Biochemist: The target is a beta-lactamase from Nautiliaceae: MKKLFFIFFIITAVFAQNLYFDAYKNIQKAKRIIKTDPQKADRYFIEAYSYLKQLVNTSIDNNKPSANAFNLLGNMYLKGWGVEKNERKAIELLCGAAQLGNKKAKRTLAKLNVKCDKINFKELKQ

The starting minibinder is: NEALIALLQALIEANRMVLEEIAKQQSKVLKKMDKVDDKLEKDENEKKAQKEFKKLEKEEDELQRQFDETQALIARLAAALAAVQSQ

Backbone model:
């Protein structure tokens, strides 16, 4: 019983971290080439969006919402990276990340002159 | 065959521990990449930060290769275990 629960928990945590790595790496690759090869940059952004969508949803379902995933996905909606630009979704995700202590999200919200309401994380599922 | 089942379970567990260690190293590299990325956001022409970021990318690519290889081995061992248990 305890060993099976521990093993399942470890596998889930490693998988979630791997999704974050894949998303982060794709975003950085896209940012570096967006000026010289915007079509290839968009393919990297679309892949990152797919990984972040899965990570956001599973982190909420596991009652361990990911501040870093909310921040990355929020920025994707803010800038239209791999998804249609959507300022309202961006602000909701960034506010969720800020509520969880993400400093980058707080800086972004300050630049946007946005004050956050309390976030219900279940409403952030993608 | 209880002995074979126990061996396969031990091999799966050993490789899970290897996978967990690789993931820990990936986390360390990611934290370093994030710090260097913050520098590049302030000054994208900072050549030391650009070189450091490329070095970290290569390190992450190698860790990802090791992760994928270990995960594939675990999948093969799990399939072998299932086959033995269905006999």
């Amino acid at each position: 019983m305890k060993k099976l629960f521990f093993i399942f928990f470890i596998i889930t945590a490693v998988f979630a971290q791997n999704l974050y790595f894949d998303a982060y790496k794709n975003i950085q690759k896209a940012k570096r080439i967006i000026k010289t090869d915007p079509q290839k940059a968009d393919r990297y952004f679309i892949e990152a969006y797919s990984y972040l969508k899965q990570l956001v949803n599973t982190s909420i379902d596991n009652n361990k919402p990911s501040a870093n995933a909310f921040n990355l996905l929020g920025n994707m909606y803010l800038k239209g990276w791999g998804v249609e630009k959507n300022e309202r979704k961006a602000i909701e995700l960034l506010c969720g990340a800020a509520q969880l202590g993400n400093k980058k999200a707080k800086r972004t919200l300050a630049k946007l002159n946005v004050k956050c309401d309390k976030i219900n994380f279940k409403e952030l599922k993608q | 065959n209880e002995a074979l089942i126990a061996l396969l379970q031990a091999l799966i567990e050993a490789n899970r521990m290897v996978l967990e260690e690789i993931a820990k190293q990936q986390s360390k590299v990611l934290k370093k990449m994030d710090k260097v990325d913050d520098k590049l956001e302030k000054d994208e022409n900072e050549k030391k930060a650009q070189k450091e970021f490329k070095k970290l990318e290569k390190e992450e690519d190698e860790l990802q290769r090791q992760f994928d290889e270990t995960q594939a081995l675990i999948a093969r061992l799990a399939a072998a275990l299932a086959a033995v248990q269905s006999q």

Structural biologist: All structures and binding outcomes here are predictions, with no measured affinities behind them.

Biochemist: What happens with lysine in place of the binder's Asp38 and threonine in place of Asp61?

Structural biologist: The pair is predicted to destabilize the complex. Asp38 forms a salt bridge with target Lys104, while Asp61 only grazes target Lys25. Lysine may repel Lys104, but the variant cannot be placed reliably, and neither swap is tested alone. The start remains the parent, the design we build on.

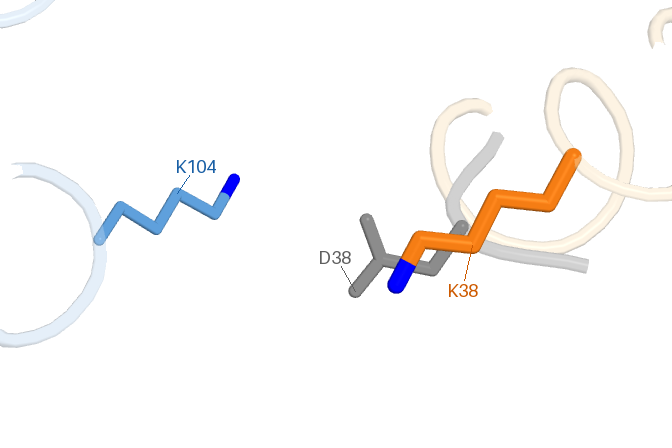
Lysine replaces Asp38 near target Lys104, with the old side chain gray, the new orange and target residues blue. Dashes in these pictures mark polar contacts in a single prediction; a bond that most other predictions lack is treated as absent in the text.

Biochemist: And methionine in place of Gln26?

Structural biologist: Predicted stability hardly changes. The binder shifts, and position 26 trades packing on target Phe21 for Val14. Gains and losses elsewhere may cancel, and Gln26 stays.

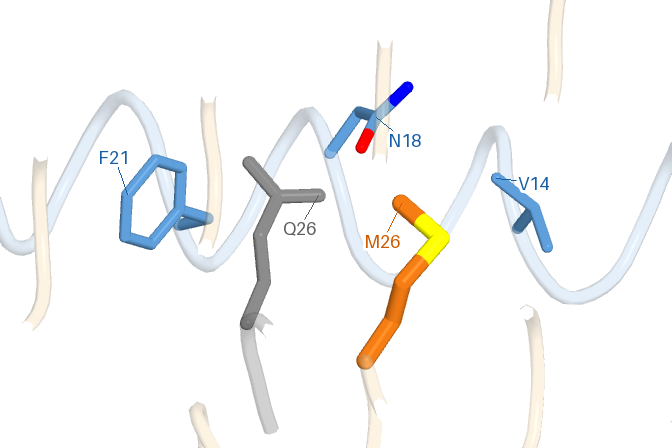
Methionine replaces Gln26 near target Val14, Asn18 and Phe21.

Biochemist: What about asparagine in place of Ala23?

Structural biologist: By the model, this variant is far more likely to bind. Alanine offers only a backbone hydrogen bond to target Gln17, whereas asparagine rests against Val14, Gln17 and Phe21, probably filling unused space. Binder Gln26 also gains a hydrogen bond to target Asn18. This becomes the parent.

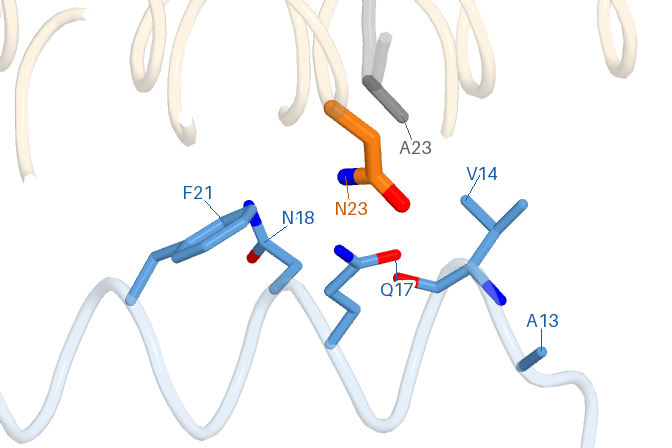
Asparagine replaces Ala23 near target Val14, Gln17 and Phe21.

Biochemist: Alanine in place of Phe67?

Structural biologist: That is predicted to destabilize the complex greatly. The ring lies against target Val14, Phe15 and Asn18, and alanine seems too short to reach them. The binder shifts, and its Asn23 and Ser27 lose target Phe21.

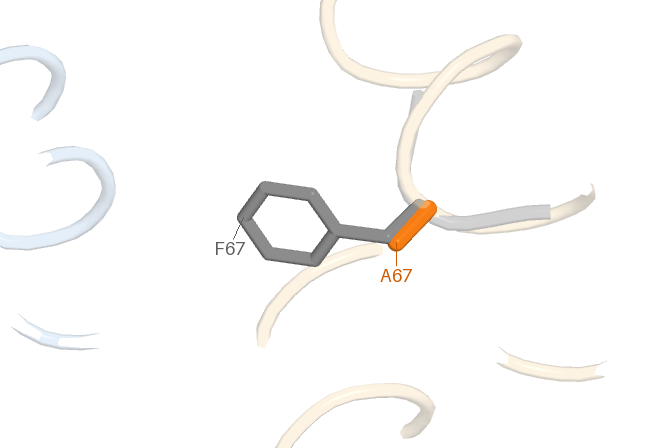
Alanine replaces Phe67, with the old binder overlaid on the new pose.

Biochemist: And tyrosine in place of Phe67?

Structural biologist: Binding becomes much less likely, by the model. Tyrosine keeps target Val14 and Asn18, even hydrogen bonding to the latter, but loses Phe15. Its hydroxyl may suit this largely nonpolar patch poorly.

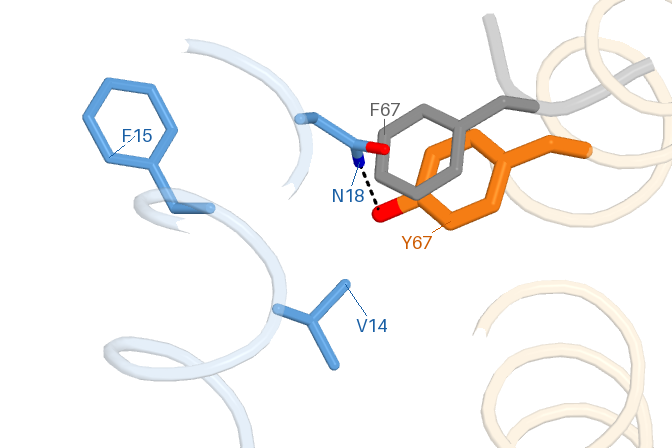
Tyrosine replaces Phe67 near target Val14, Phe15 and Asn18.

Biochemist: What does serine in place of Asp34 do?

Structural biologist: It is predicted to destabilize the complex sharply. The salt bridge to target Lys104 becomes a hydrogen bond, and the side-chain hydrogen bond with target Tyr24 disappears. The carboxylate appears important in this parent, which keeps it.

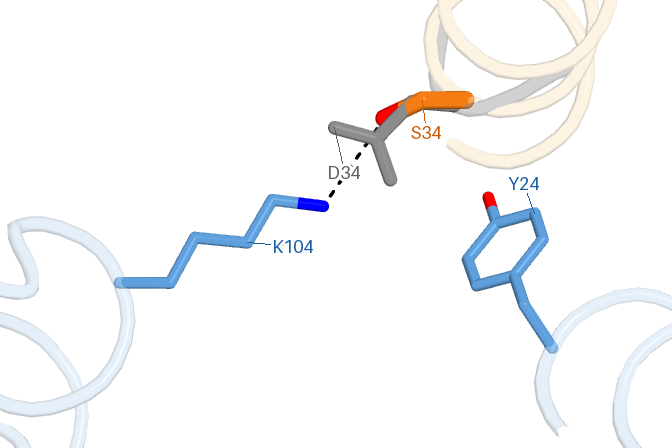
Serine replaces Asp34 near target Tyr24 and Lys104.

Biochemist: How about isoleucine in place of both Arg16 and Leu30?

Structural biologist: Together they are predicted to stabilize the complex, and both carry forward. Arg16 has no lasting contact in the parent, while Ile16 meets target Ile11. Ile30, like leucine, sits against target Phe21 and Tyr24. The new hydrophobic contact may help, but neither swap can be credited separately.

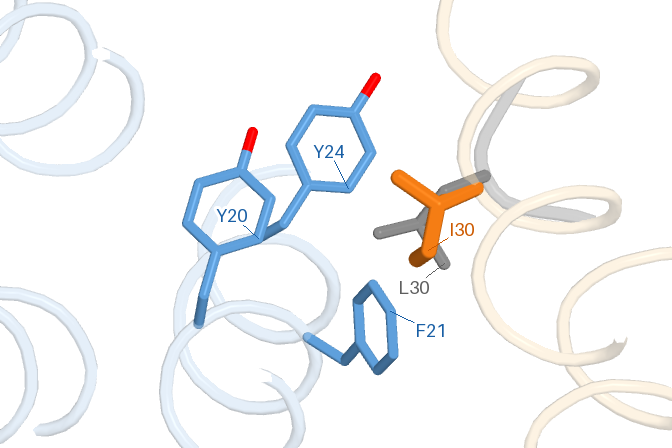
Isoleucine replaces Leu30 near target Tyr20, Phe21 and Tyr24.

Biochemist: Valine in place of Glu20?

Structural biologist: The model finds it about as likely to bind. Glutamate leans on target Ile10, while valine just brushes Ile10 and Val14, apparently adding little. Glu20 stays.

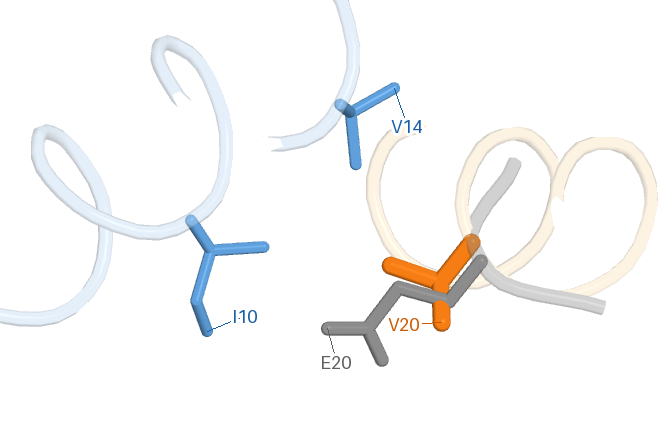
Valine replaces Glu20 near target Ile10 and Val14.

Biochemist: And alanine in place of Glu60?

Structural biologist: This variant is more likely to bind, by the model, and becomes the parent. Alanine gives up the salt bridge to target Lys25, but still touches that residue and adds Phe21. Binder Val29 also reaches target Phe21, so a small side chain may let both helices settle around that ring.

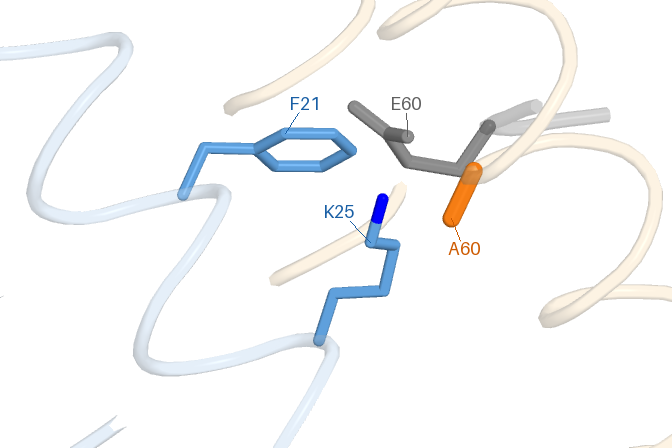
Alanine replaces Glu60 near target Phe21 and Lys25.

Biochemist: What about valine in place of Leu19, with proline in place of Ser27?

Structural biologist: Predicted stability is about level, so the parent stands. Valine preserves leucine's contact with target Val14. Proline loses serine's hydrogen bond to target Gln17 and usually strains a helix, but binder Asn23 and Gln26 pick up bonds to that glutamine, perhaps compensating.

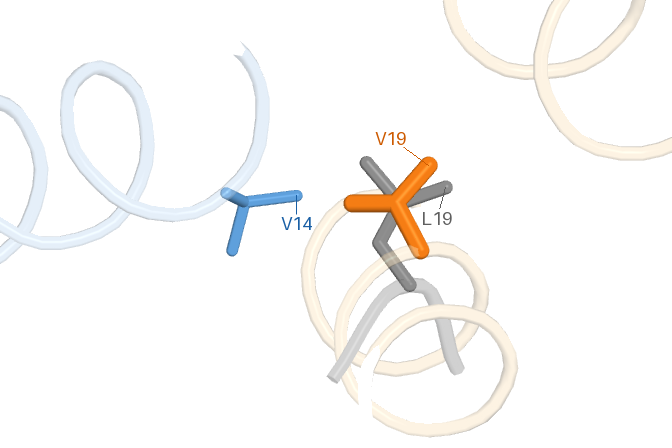
Valine replaces Leu19 near target Val14.

Biochemist: Valine in place of Gln71?

Structural biologist: Binding is about equally likely in the model. Either side chain rests on target Phe15, so that contact seems not to need the amide. Gln71 remains.

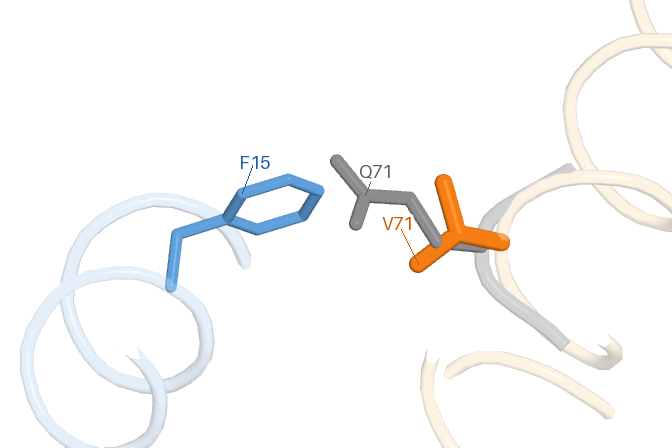
Valine replaces Gln71 near target Phe15.

Biochemist: Arginine in place of the binder's Val18?

Structural biologist: The swap is predicted to be neutral and is not kept. Neither residue makes lasting contact with the target.

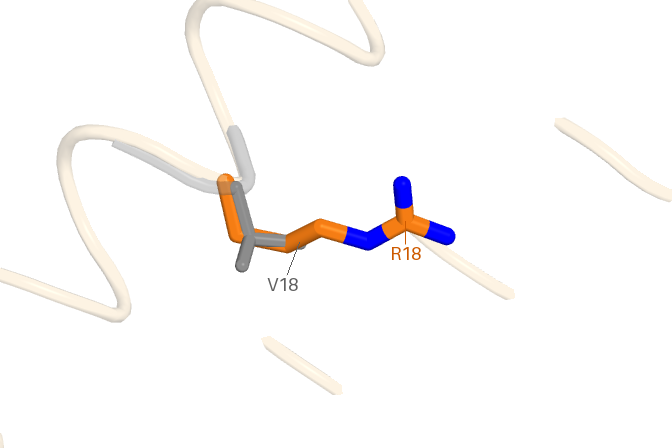
Arginine replaces Val18, with no target residue close enough to show.

Biochemist: What happens with serine in place of Phe67?

Structural biologist: The model makes this variant less likely to bind. Serine hydrogen bonds to target Asn18 but gives up the ring's packing against Val14, Phe15 and Asn18. A polar bond apparently cannot replace that buried surface.

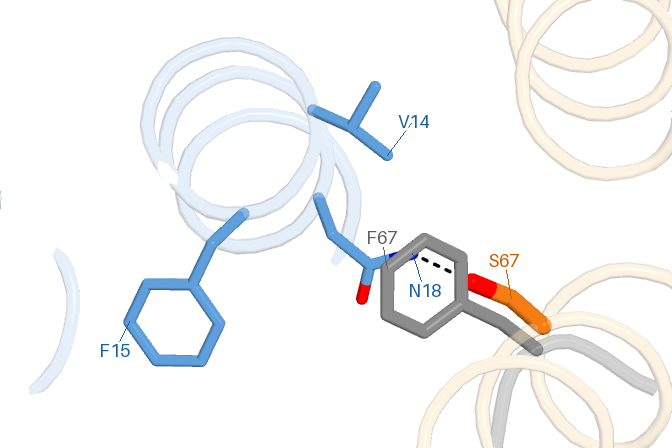
Serine replaces Phe67 near target Val14, Phe15 and Asn18.

Biochemist: And tryptophan in place of both Phe53 and Ala60?

Structural biologist: A large destabilization is predicted. Trp53 keeps target Arg32 and adds Gln28, while Trp60 retains target Phe21 and Lys25. However, binder Gln26, Val29 and Ile30 lose contacts with target Asn18, Phe21 and Tyr20, respectively. Bulk at position 60 may crowd them, though either swap could be responsible.

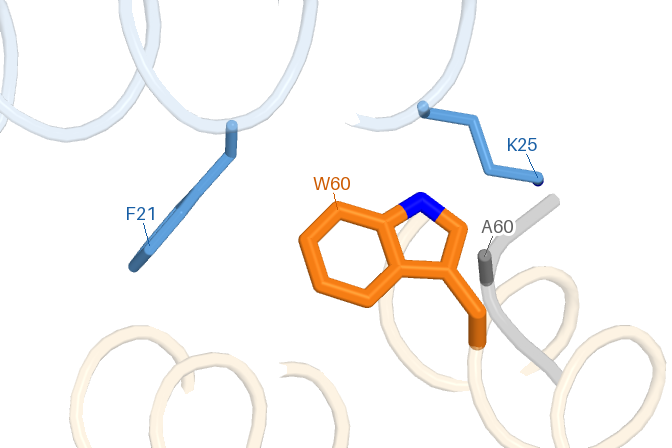
Tryptophan replaces Ala60 near target Phe21 and Lys25.

Biochemist: How about serine in place of Asp34, with aspartate in place of Phe53?

Structural biologist: Predicted stability is roughly unchanged, and neither is kept. Ser34 again reduces the salt bridge with target Lys104 to a hydrogen bond. Where Phe53 only touches target Arg32, Asp53 adds a salt bridge, as does binder Glu57. These may offset serine's cost, although the parent has also changed since serine was tried alone.

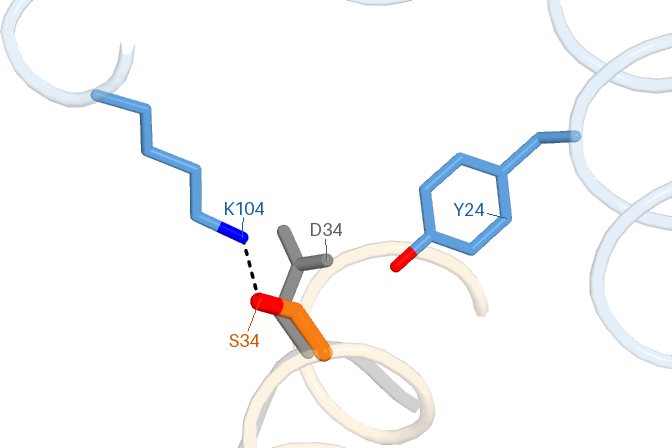
Serine replaces Asp34 beside target Tyr24 and Lys104.

Biochemist: Aspartate in place of Glu20, with leucine in place of Phe67?

Structural biologist: That variant is far less likely to bind, by the model. Position 20 lets go of target Ile10, and position 67 keeps target Asn18 but loses Val14 and Phe15. Losing the ring is the likelier cause, given the other swaps there, but Asp20 may contribute.

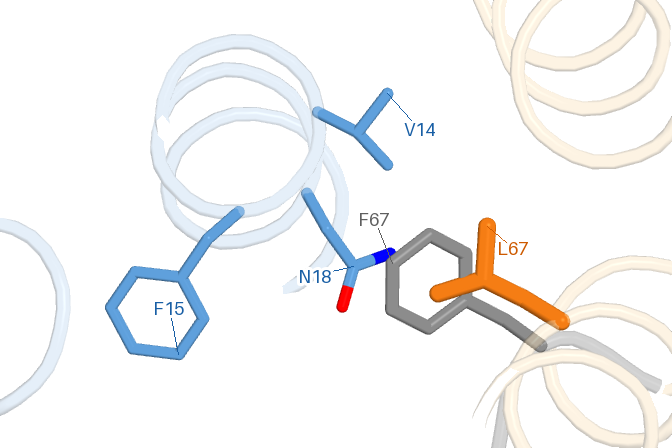
Leucine replaces Phe67 near target Val14, Phe15 and Asn18.

Biochemist: Glutamate in place of Lys58?

Structural biologist: The predicted chance of binding barely moves. Neither side chain steadily engages the target, which probably explains why reversing the charge is tolerated. Lys58 stays.

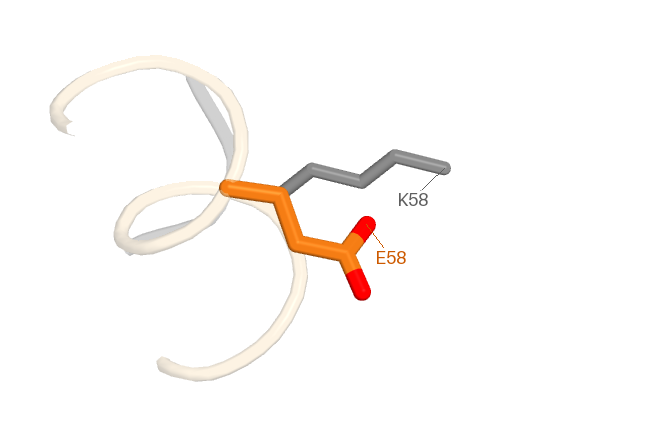
Glutamate replaces Lys58, with no target residue close enough to show.

Biochemist: And valine in place of Ile30?

Structural biologist: The complex is predicted to be about as stable, so Ile30 remains. Valine loses target Tyr20 but keeps Phe21, Tyr24 and the backbone hydrogen bond to Tyr24, which seem sufficient.

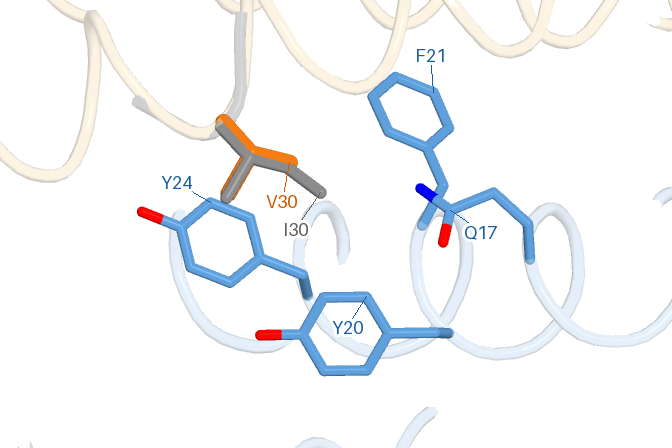
Valine replaces Ile30 near target Tyr20, Phe21 and Tyr24.

Biochemist: Which design ranks highest overall?

Structural biologist: The one carrying Ile16, Asn23, Ile30 and Ala60. By the model, it is far more likely to bind than the start, and its interface is confidently predicted. Its sequence is: NEALIALLQALIEANIMVLEEINKQQSKVIKKMDKVDDKLEKDENEKKAQKEFKKLEKEADELQRQFDETQALIARLAAALAAVQSQ

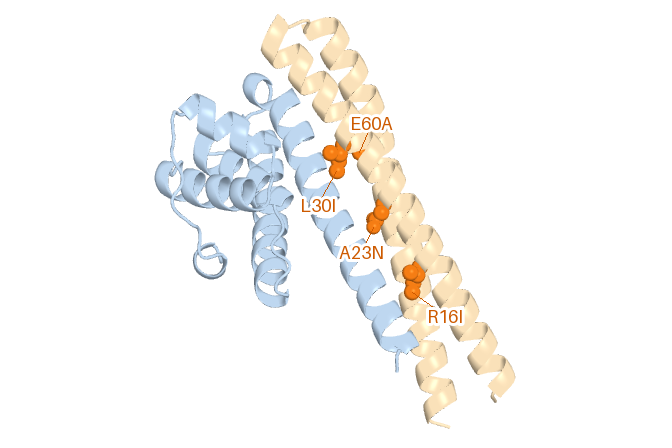
The final complex shows the target in pale blue, the binder in pale orange and the changed side chains as orange spheres.

Biochemist: So what does this target want from a binder?

Structural biologist: The predictions favor two helices fitted closely against target Val14, Phe15, Phe21 and Tyr24. On the binder, that means phenylalanine at 67, asparagine rather than alanine at 23, a small residue at 60 and a branched hydrophobic one at 30. Isoleucine at 16 may help by reaching target Ile11. Acidic residues suit the target's basic patches, notably binder Asp34 facing target Lys104, though the salt bridge from position 60 is dispensable. Binder positions 18, 58 and 71 tolerate the swaps tried.

The predictions argue against replacing Phe67, even with tyrosine, or removing Asp34's charge without compensation. Less certainly, because those swaps come paired, they also disfavor a positive charge at 38 and bulk at 60.